Researcher: The target is a YlbF family regulator from Bacillota.

Target sequence: MYEKIDALIEAIMKTDEFIRYQEAVSQLYQSQTMALLSRYQTLMEDYLKMRDYSVDVGQAEVKKQLQEVYQEMNQHSDIQNYYHSYHQLNDLLEEVTQVVFQDISCDLKIERYQL

Starting minibinder: MHYTDPPIIKIRYKLLSLYVLQNGTKDQALDVIKHMKDAADNSSPKLKKDIEAMIKALKKLVKKKFN

A model of the two together, with the target as the first chain:
């Protein structure tokens, strides 16, 4: 079992999708845009919690901060490249999952990979 | 550093979880959970949180399938 999965992971690591994702992550660290990306992820997490629990207090301010951070992120090509490569890799992983685990993926909801 | 490796670890344990649920025994599933706990304990706080969420999900599915 472990040997088969490790062989599959080694094959995934050789794909263009994985290599591009790793390069995109490396560029984020070099350009020091990880803090902006981290702030966006925290604000989005807060916003989704407020929406799911119908919390109106502070929601407008969090939404405003999200819009401001999102506009700043749109000016960084390394962040845009990160999301592009993330989605391409995640699409590959979903395709692999559907091919390799067809029986279980049909019976169980398989959530999108979170990288 | 820890953020350059997290995708591989998360992919590995997601795939192992799916494989053991489809093809494994309960004991093999519990072994995968033990490996995930060890990995979480040796991981950054962010990666640990992600692995612990995957452990929680796998435990629920193991209980459903084998009990």
């Amino acid at each position: 079992m472990y040997e088969k999965i490790d062989a599959l992971i080694e094959a995934i690591m050789k794909t263009d999708e994985f290599i591009r994702y790793q390069e995109a992550v490396s560029q984020l660290y070099q350009s020091q845009t990880m803090a902006l990306l981290s702030r966006y992820q925290t604000l989005m997490e807060d916003y989704l919690k407020m929406r799911d629990y119908s919390v109106d207090v502070g929601q407008a301010e969090v939404k405003k901060q999200l819009q401001e951070v999102y506009q700043e992120m749109n000016q960084h090509s390394d962040i845009q490249n990160y999301y592009h490569s993330y989605h391409q890799l995640n699409d590959l992983l979903e395709e692999v999952t559907q091919v390799v685990f067809q029986d279980i993926s049909c019976d169980l909801k398989i959530e999108r990979y979170q990288l | 550093m820890h953020y350059t490796d997290p995708p591989i670890i998360k992919i590995r344990y997601k795939l192992l979880s799916l494989y053991v649920l489809q093809n494994g025994t309960k004991d093999q599933a519990l072994d995968v959970i033990k490996h995930m706990k060890d990995a979480a304990d040796n991981s950054s706080p962010k990666l640990k949180k992600d692995i612990e969420a995957m452990i929680k999900a796998l435990k629920k599915l193991v209980k459903k399938k084998f009990n």

Modeller: All structures and outcomes here are computed, not measured, and may not reflect real binding.

Researcher: The first design combines P7R and D31E. Binder P7, in helix 1, rests against target Y21, and binder D31, in helix 2, hydrogen-bonds to target Y2. Can the pair be regarded as beneficial?

Modeller: No, it is predicted to be inconsequential, so the start remains the running best. The pose shifts, and R7 keeps target Y21, reaches Y86 and hydrogen-bonds to N90, while E31 only grazes target Y2. A gain and a loss may cancel.

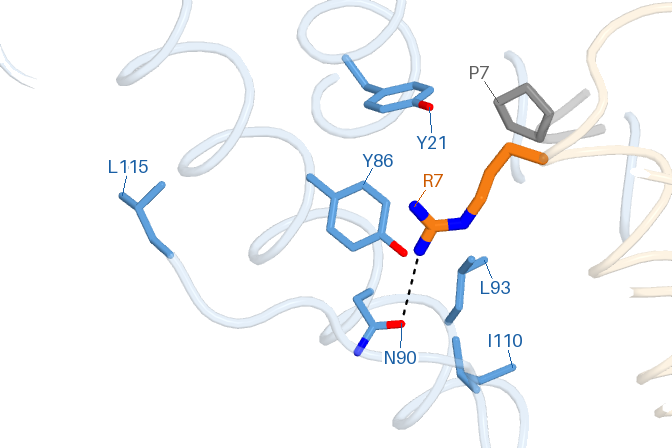
P7R near target Y21, Y86 and N90, with the old side chain gray, the new one orange and target residues blue. Throughout, dashed lines are the polar contacts of just the one model drawn; the discussion ignores those that don't recur across predictions.

Researcher: P7F replaces the same proline beside target Y21, and comes with A57D in helix 3, where the alanine has no lasting target contact. Does this help, hurt or do neither?

Modeller: It helps greatly in the prediction and becomes the running best. In a shifted pose, F7 lies against target Y21, Y86, L89 and I110, while D57 stays off the interface. A ring filling this hydrophobic patch is the likely explanation, though the substitutions are not separated.

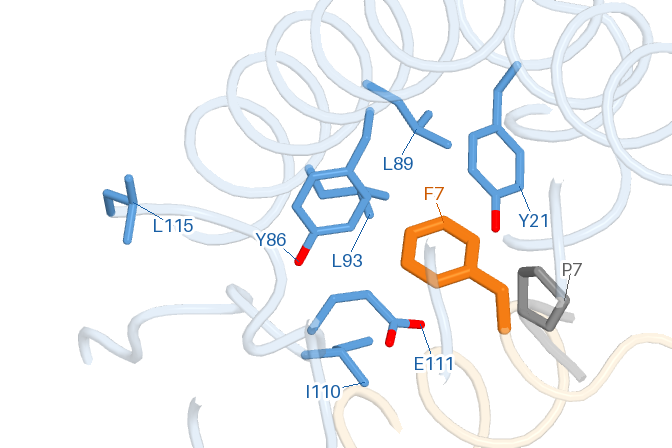
P7F among target Y21, Y86, L89 and I110.

Researcher: Binder L18, in helix 1, touches target T97, F101, I104 and C106. What is your best estimate for L18G: is binding strengthened, weakened or preserved?

Modeller: Preserved, by this estimate, and the running best stands. Glycine hardly reaches target F101 and I104, and binder K14 gains a hydrogen bond to the backbone of target K109. The contacts don't explain why losing the leucine costs so little.

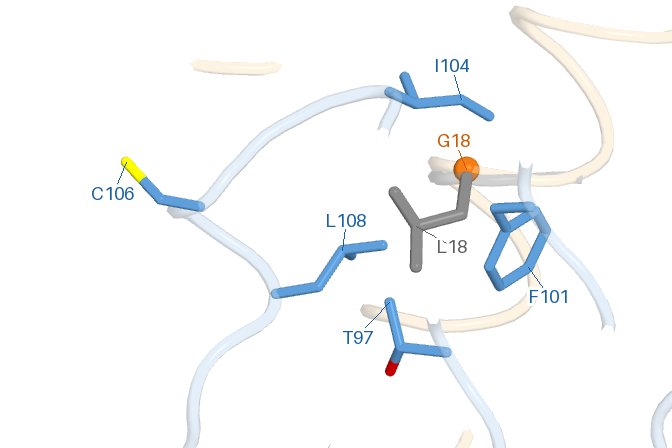
L18G beside target T97, F101, I104 and C106.

Researcher: Binder R12, in helix 1, forms a salt bridge with target D6 and leans on I9. Is the R12V variant tighter or looser than the running best?

Modeller: Looser, as modelled, so R12 stays. Valine still meets target I9 but cannot pair with D6, which probably accounts for the decline. Binder F7 also loses target I110, and binder I8 loses target M13.

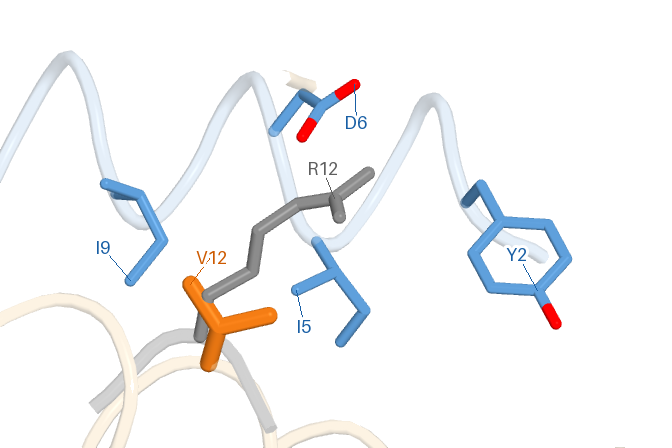
R12V next to target D6 and I9.

Researcher: Further along helix 1, Y19 contacts target M1, K4, I5 and F101. Does Y19S retain, exceed or fall short of the running best's binding?

Modeller: It is predicted to retain it, and is not carried forward. Serine keeps all those partners except target K4, suggesting that the large ring is dispensable.

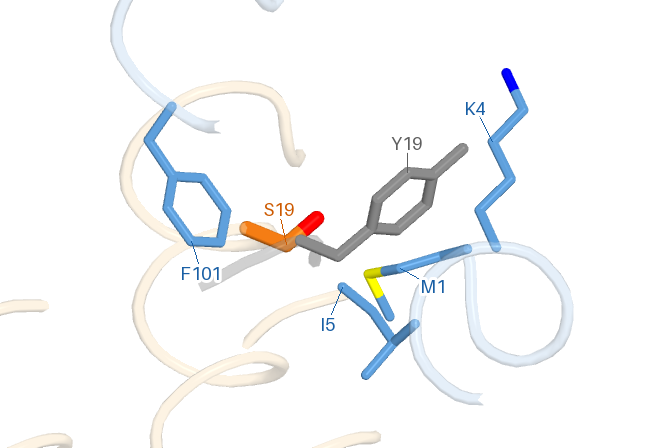
Y19S with target M1, K4, I5 and F101.

Researcher: Binder K10, also in helix 1, lies against target I110. Is K10I a neutral change for binding?

Modeller: Yes, computed as neutral, so K10 remains. Isoleucine only brushes I110, which sits in a target loop. Extra hydrophobicity seems to offer little when the side chain finds so little to cover.

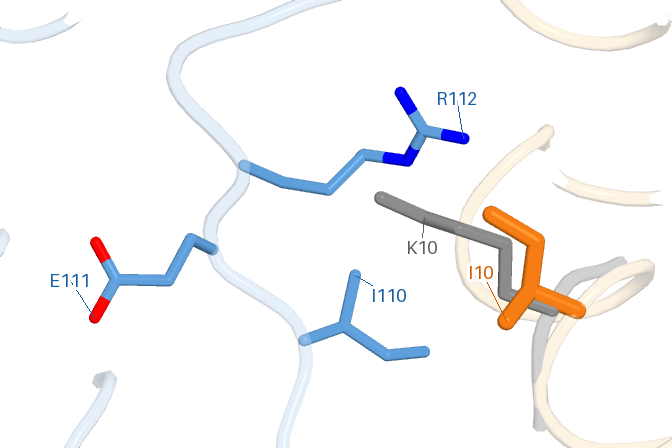
K10I near target I110, E111 and R112.

Researcher: K10L changes that lysine by target I110 again, now with Q22N. Binder Q22, in helix 1, touches target F101 and I104 and hydrogen-bonds to the V100 backbone. Is this design beneficial?

Modeller: No, the predicted effect is inconsequential, and neither substitution is kept. L10 skims target Y113, and the shorter N22 holds only target I104. The lost hydrogen bond appears to matter little.

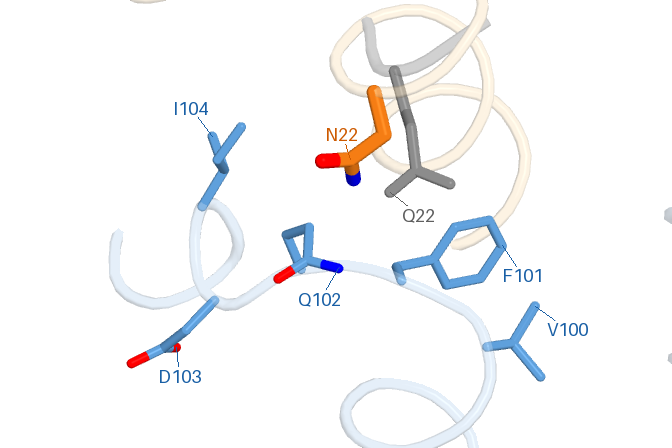
Q22N beside target V100, F101 and I104.

Researcher: Binder D5, in the loop before helix 1, lightly touches target F18 and Q22. How do you rate D5F together with K10Q, at the lysine beside target I110?

Modeller: It hurts predicted binding and is dropped. F5 finds no stable partner, Q10 just grazes target E111 and Q114, and binder M1 loses target D6. A hydrophobic ring left without a partner may be the cost, but either substitution could be responsible.

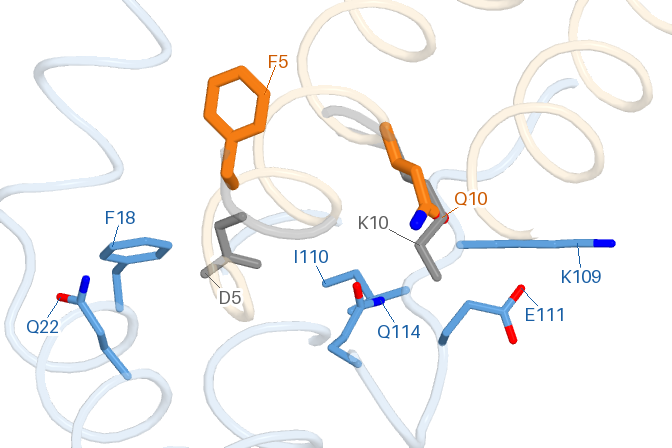
K10Q and D5F with target F18, Q22, I110, E111 and Q114.

Researcher: Y19F removes the hydroxyl from the tyrosine contacting target M1, K4, I5 and F101. Would you expect binding to be strengthened, weakened or preserved?

Modeller: Preserved, by this estimate, leaving the running best unchanged. Like serine, phenylalanine gives up target K4 and keeps the others, so the hydroxyl probably contributes little.

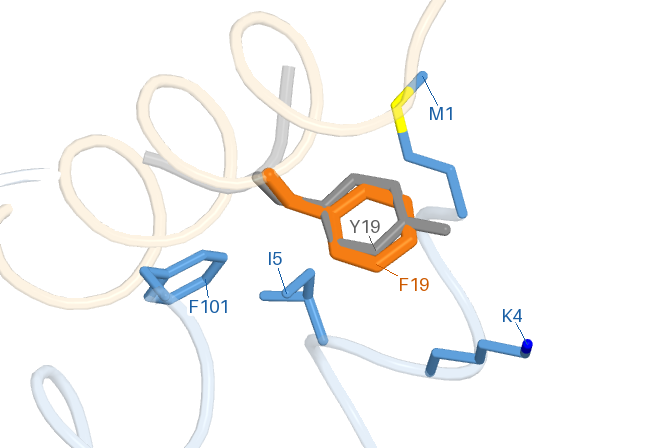
Y19F among target M1, K4, I5 and F101.

Researcher: Neighbouring binder V20 sits against target M1. Does V20K make a tighter or a looser binder?

Modeller: Neither; modelled affinity is about the same, and V20 stays. Lysine leaves target M1 and makes only glancing contact with Y2, while binder V32 also loses target M1. Those contacts look peripheral.

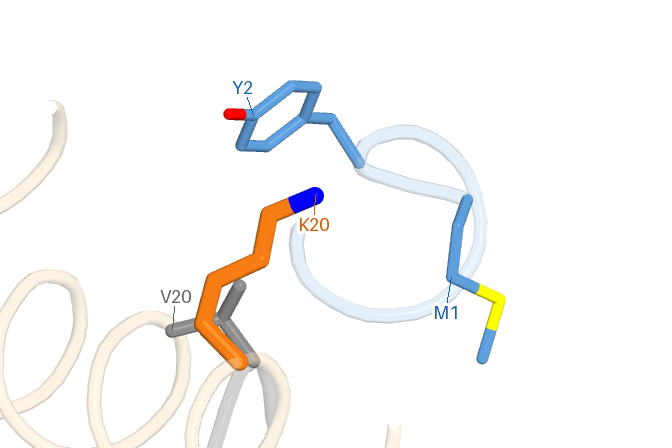
V20K near target M1 and Y2.

Researcher: Binder I11, in helix 1, touches target L93. Does I11E match, exceed or fall short of the running best?

Modeller: It exceeds it in predicted binding and becomes the running best. E11 keeps target L93, adds I9 and forms a salt bridge with target R112. Its carbon chain probably preserves the packing while its carboxylate reaches a complementary charge.

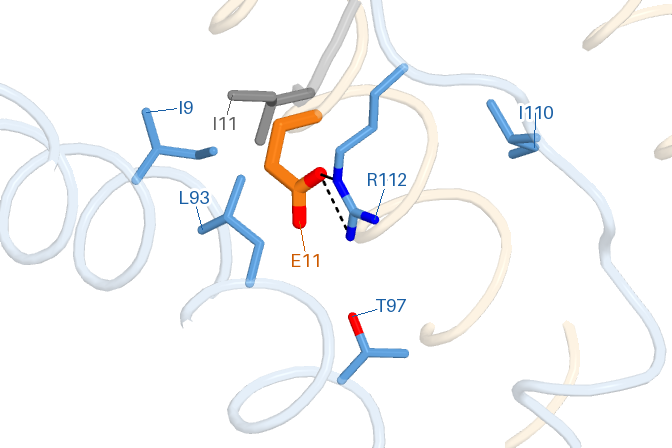
I11E with target I9, L93 and R112.

Researcher: Y3, in the binder's opening loop, now lies across target D6, I9 and M13. Is Y3E neutral?

Modeller: No, it is predicted to be detrimental, so Y3 is kept. E3 makes no persistent contact, and binder M1 and D5 lose target D6 and F18, respectively. The ring likely holds this loop against the target helix, where a carboxylate would suit neither the hydrophobic residues nor the acidic D6.

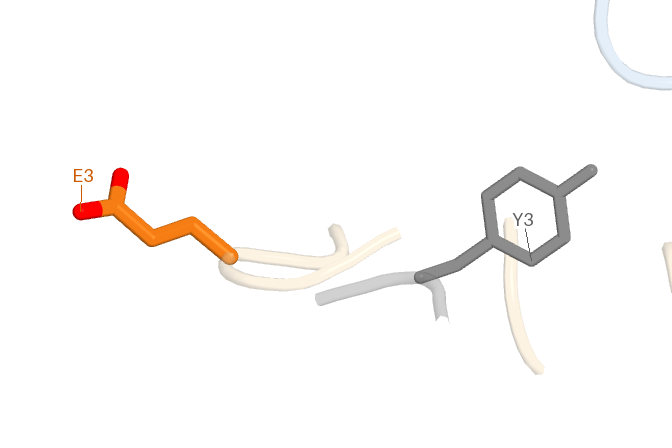
Y3E, with the old binder laid onto the new pose and no target residue close enough to draw.

Researcher: R12S replaces the binder arginine that pairs with target D6 and touches I9. Can it be regarded as beneficial?

Modeller: No, it is detrimental as modelled, and is discarded. Serine keeps target I9 but loses the salt bridge, despite a new hydrogen bond from binder Y3 to target D6. Valine and serine both fall short, which points to the charge pair as what matters.

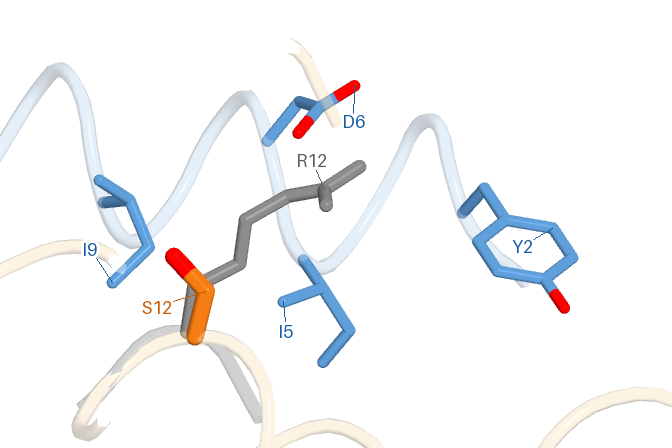
R12S beside target D6 and I9.

Researcher: D31L replaces the helix 2 aspartate that hydrogen-bonds to target Y2. Does it help, hurt or do neither?

Modeller: It hurts badly in the prediction, so D31 stays. The binder can no longer be placed reliably, leaving no new contacts to interpret. Since glutamate is tolerated alongside P7R with little contact to target Y2, an acidic or polar group may matter more than that particular hydrogen bond.

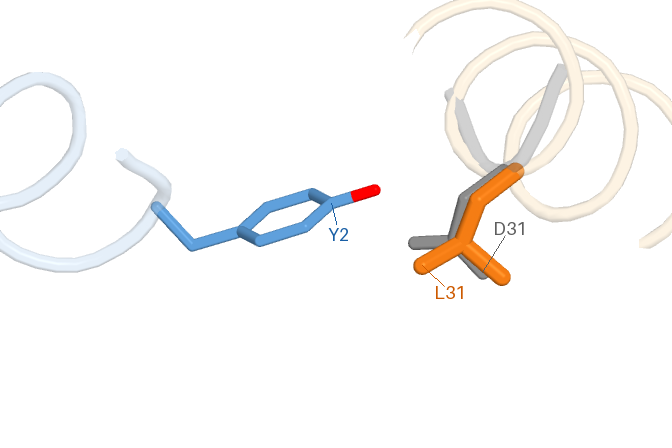
D31L near target Y2, with the variant laid onto the earlier design's pose.

Researcher: Binder M1, in the opening loop, touches target D6, and binder Y19 contacts target M1, K4, I5 and F101. What is your estimate for M1S with Y19A?

Modeller: It strengthens binding, by this estimate, and both substitutions enter the running best. S1 hydrogen-bonds to target D6, and A19 keeps target M1, I5 and F101. Binder Y3 gains target E10, and binder K46 gains target L115. The new hydrogen bond or alanine's preference for helices could contribute, but neither is isolated.

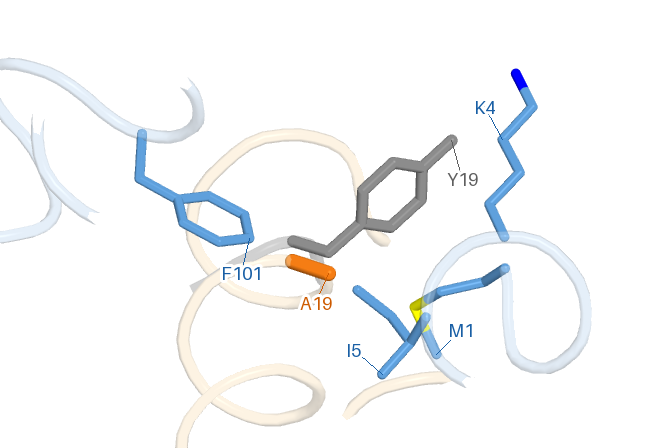
Y19A with target M1, K4, I5 and F101.

Researcher: Binder I8, in helix 1, rests on target M13 and F18, and binder D31 still bonds to target Y2. Is the design with I8L and D31H tighter or looser?

Modeller: Far looser, as predicted, with no dependable placement on the target, so neither is kept. Losing the acid at position 31 is a plausible cause given D31L, though leucine's different shape at position 8 may also contribute.

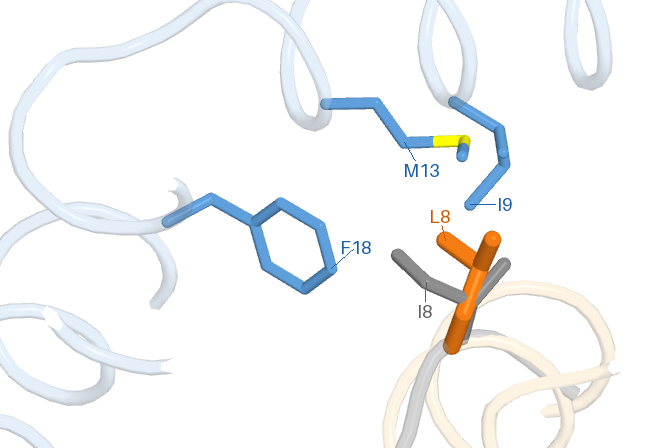
I8L near target I9, M13 and F18, with the variant laid onto the earlier design's pose.

Researcher: Binder F7 now touches target Y21, Y86, L89, L93, R112 and Y113, while binder Q22 touches target F101 and I104. Does F7M with Q22K retain, exceed or fall short of the running best's binding?

Modeller: It is predicted to fall far short and is dropped. The modelled complex is too uncertain to give contacts. Flexible methionine may replace the ring poorly, or lysine's charge may be unwelcome beside hydrophobic residues; this design cannot distinguish the two.

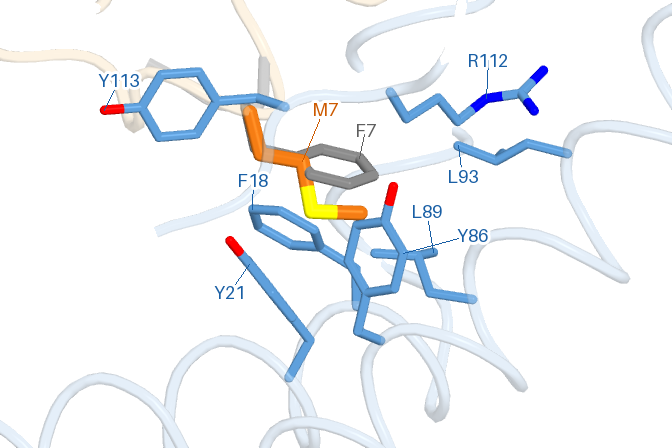
F7M among target Y21, Y86, L89, L93 and Y113, with the variant laid onto the earlier design's pose.

Researcher: Which design ranks best overall?

Modeller: The one carrying M1S, P7F, I11E, Y19A and A57D. Its predicted binding is far better than the start's, and its interface is modelled with confidence.

Final sequence: SHYTDPFIIKERYKLLSLAVLQNGTKDQALDVIKHMKDAADNSSPKLKKDIEAMIKDLKKLVKKKFN

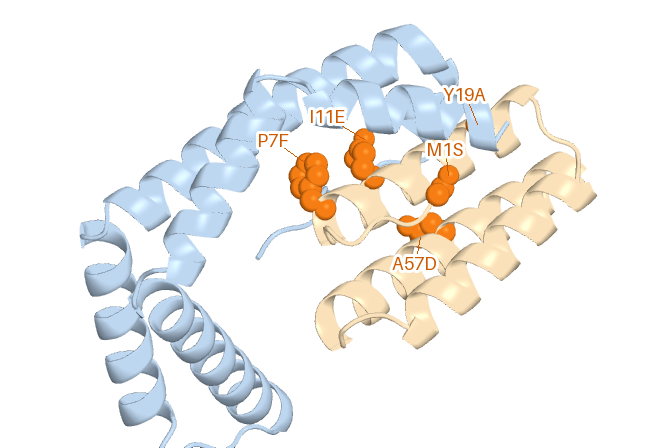
The whole final complex, with the target pale blue, the binder pale orange and side chains that differ from the start as orange spheres.

Researcher: What does this target want from a binder?

Modeller: The predictions favor a helix 1 that combines hydrophobic packing with matched charges. Phenylalanine at binder position 7 appears to suit the patch around target Y21, Y86, L89 and L93, although it is never changed alone. Single substitutions support glutamate at 11, facing target R112, and arginine at 12, facing target D6. Outside that helix, the predictions favor tyrosine at 3, over target I9 and M13, and an acid at 31, near target Y2. Binder I8, L15 and L16 also cover the target's first helix, but their individual importance is untested.

Binder positions 10, 18, 19 and 20 tolerate the single substitutions tried, and a small residue suffices at 19. The predictions argue against removing the positive charge at 12, putting an acid at 3 or placing leucine at 31. They also disfavor the pairs D5F with K10Q, I8L with D31H, and F7M with Q22K.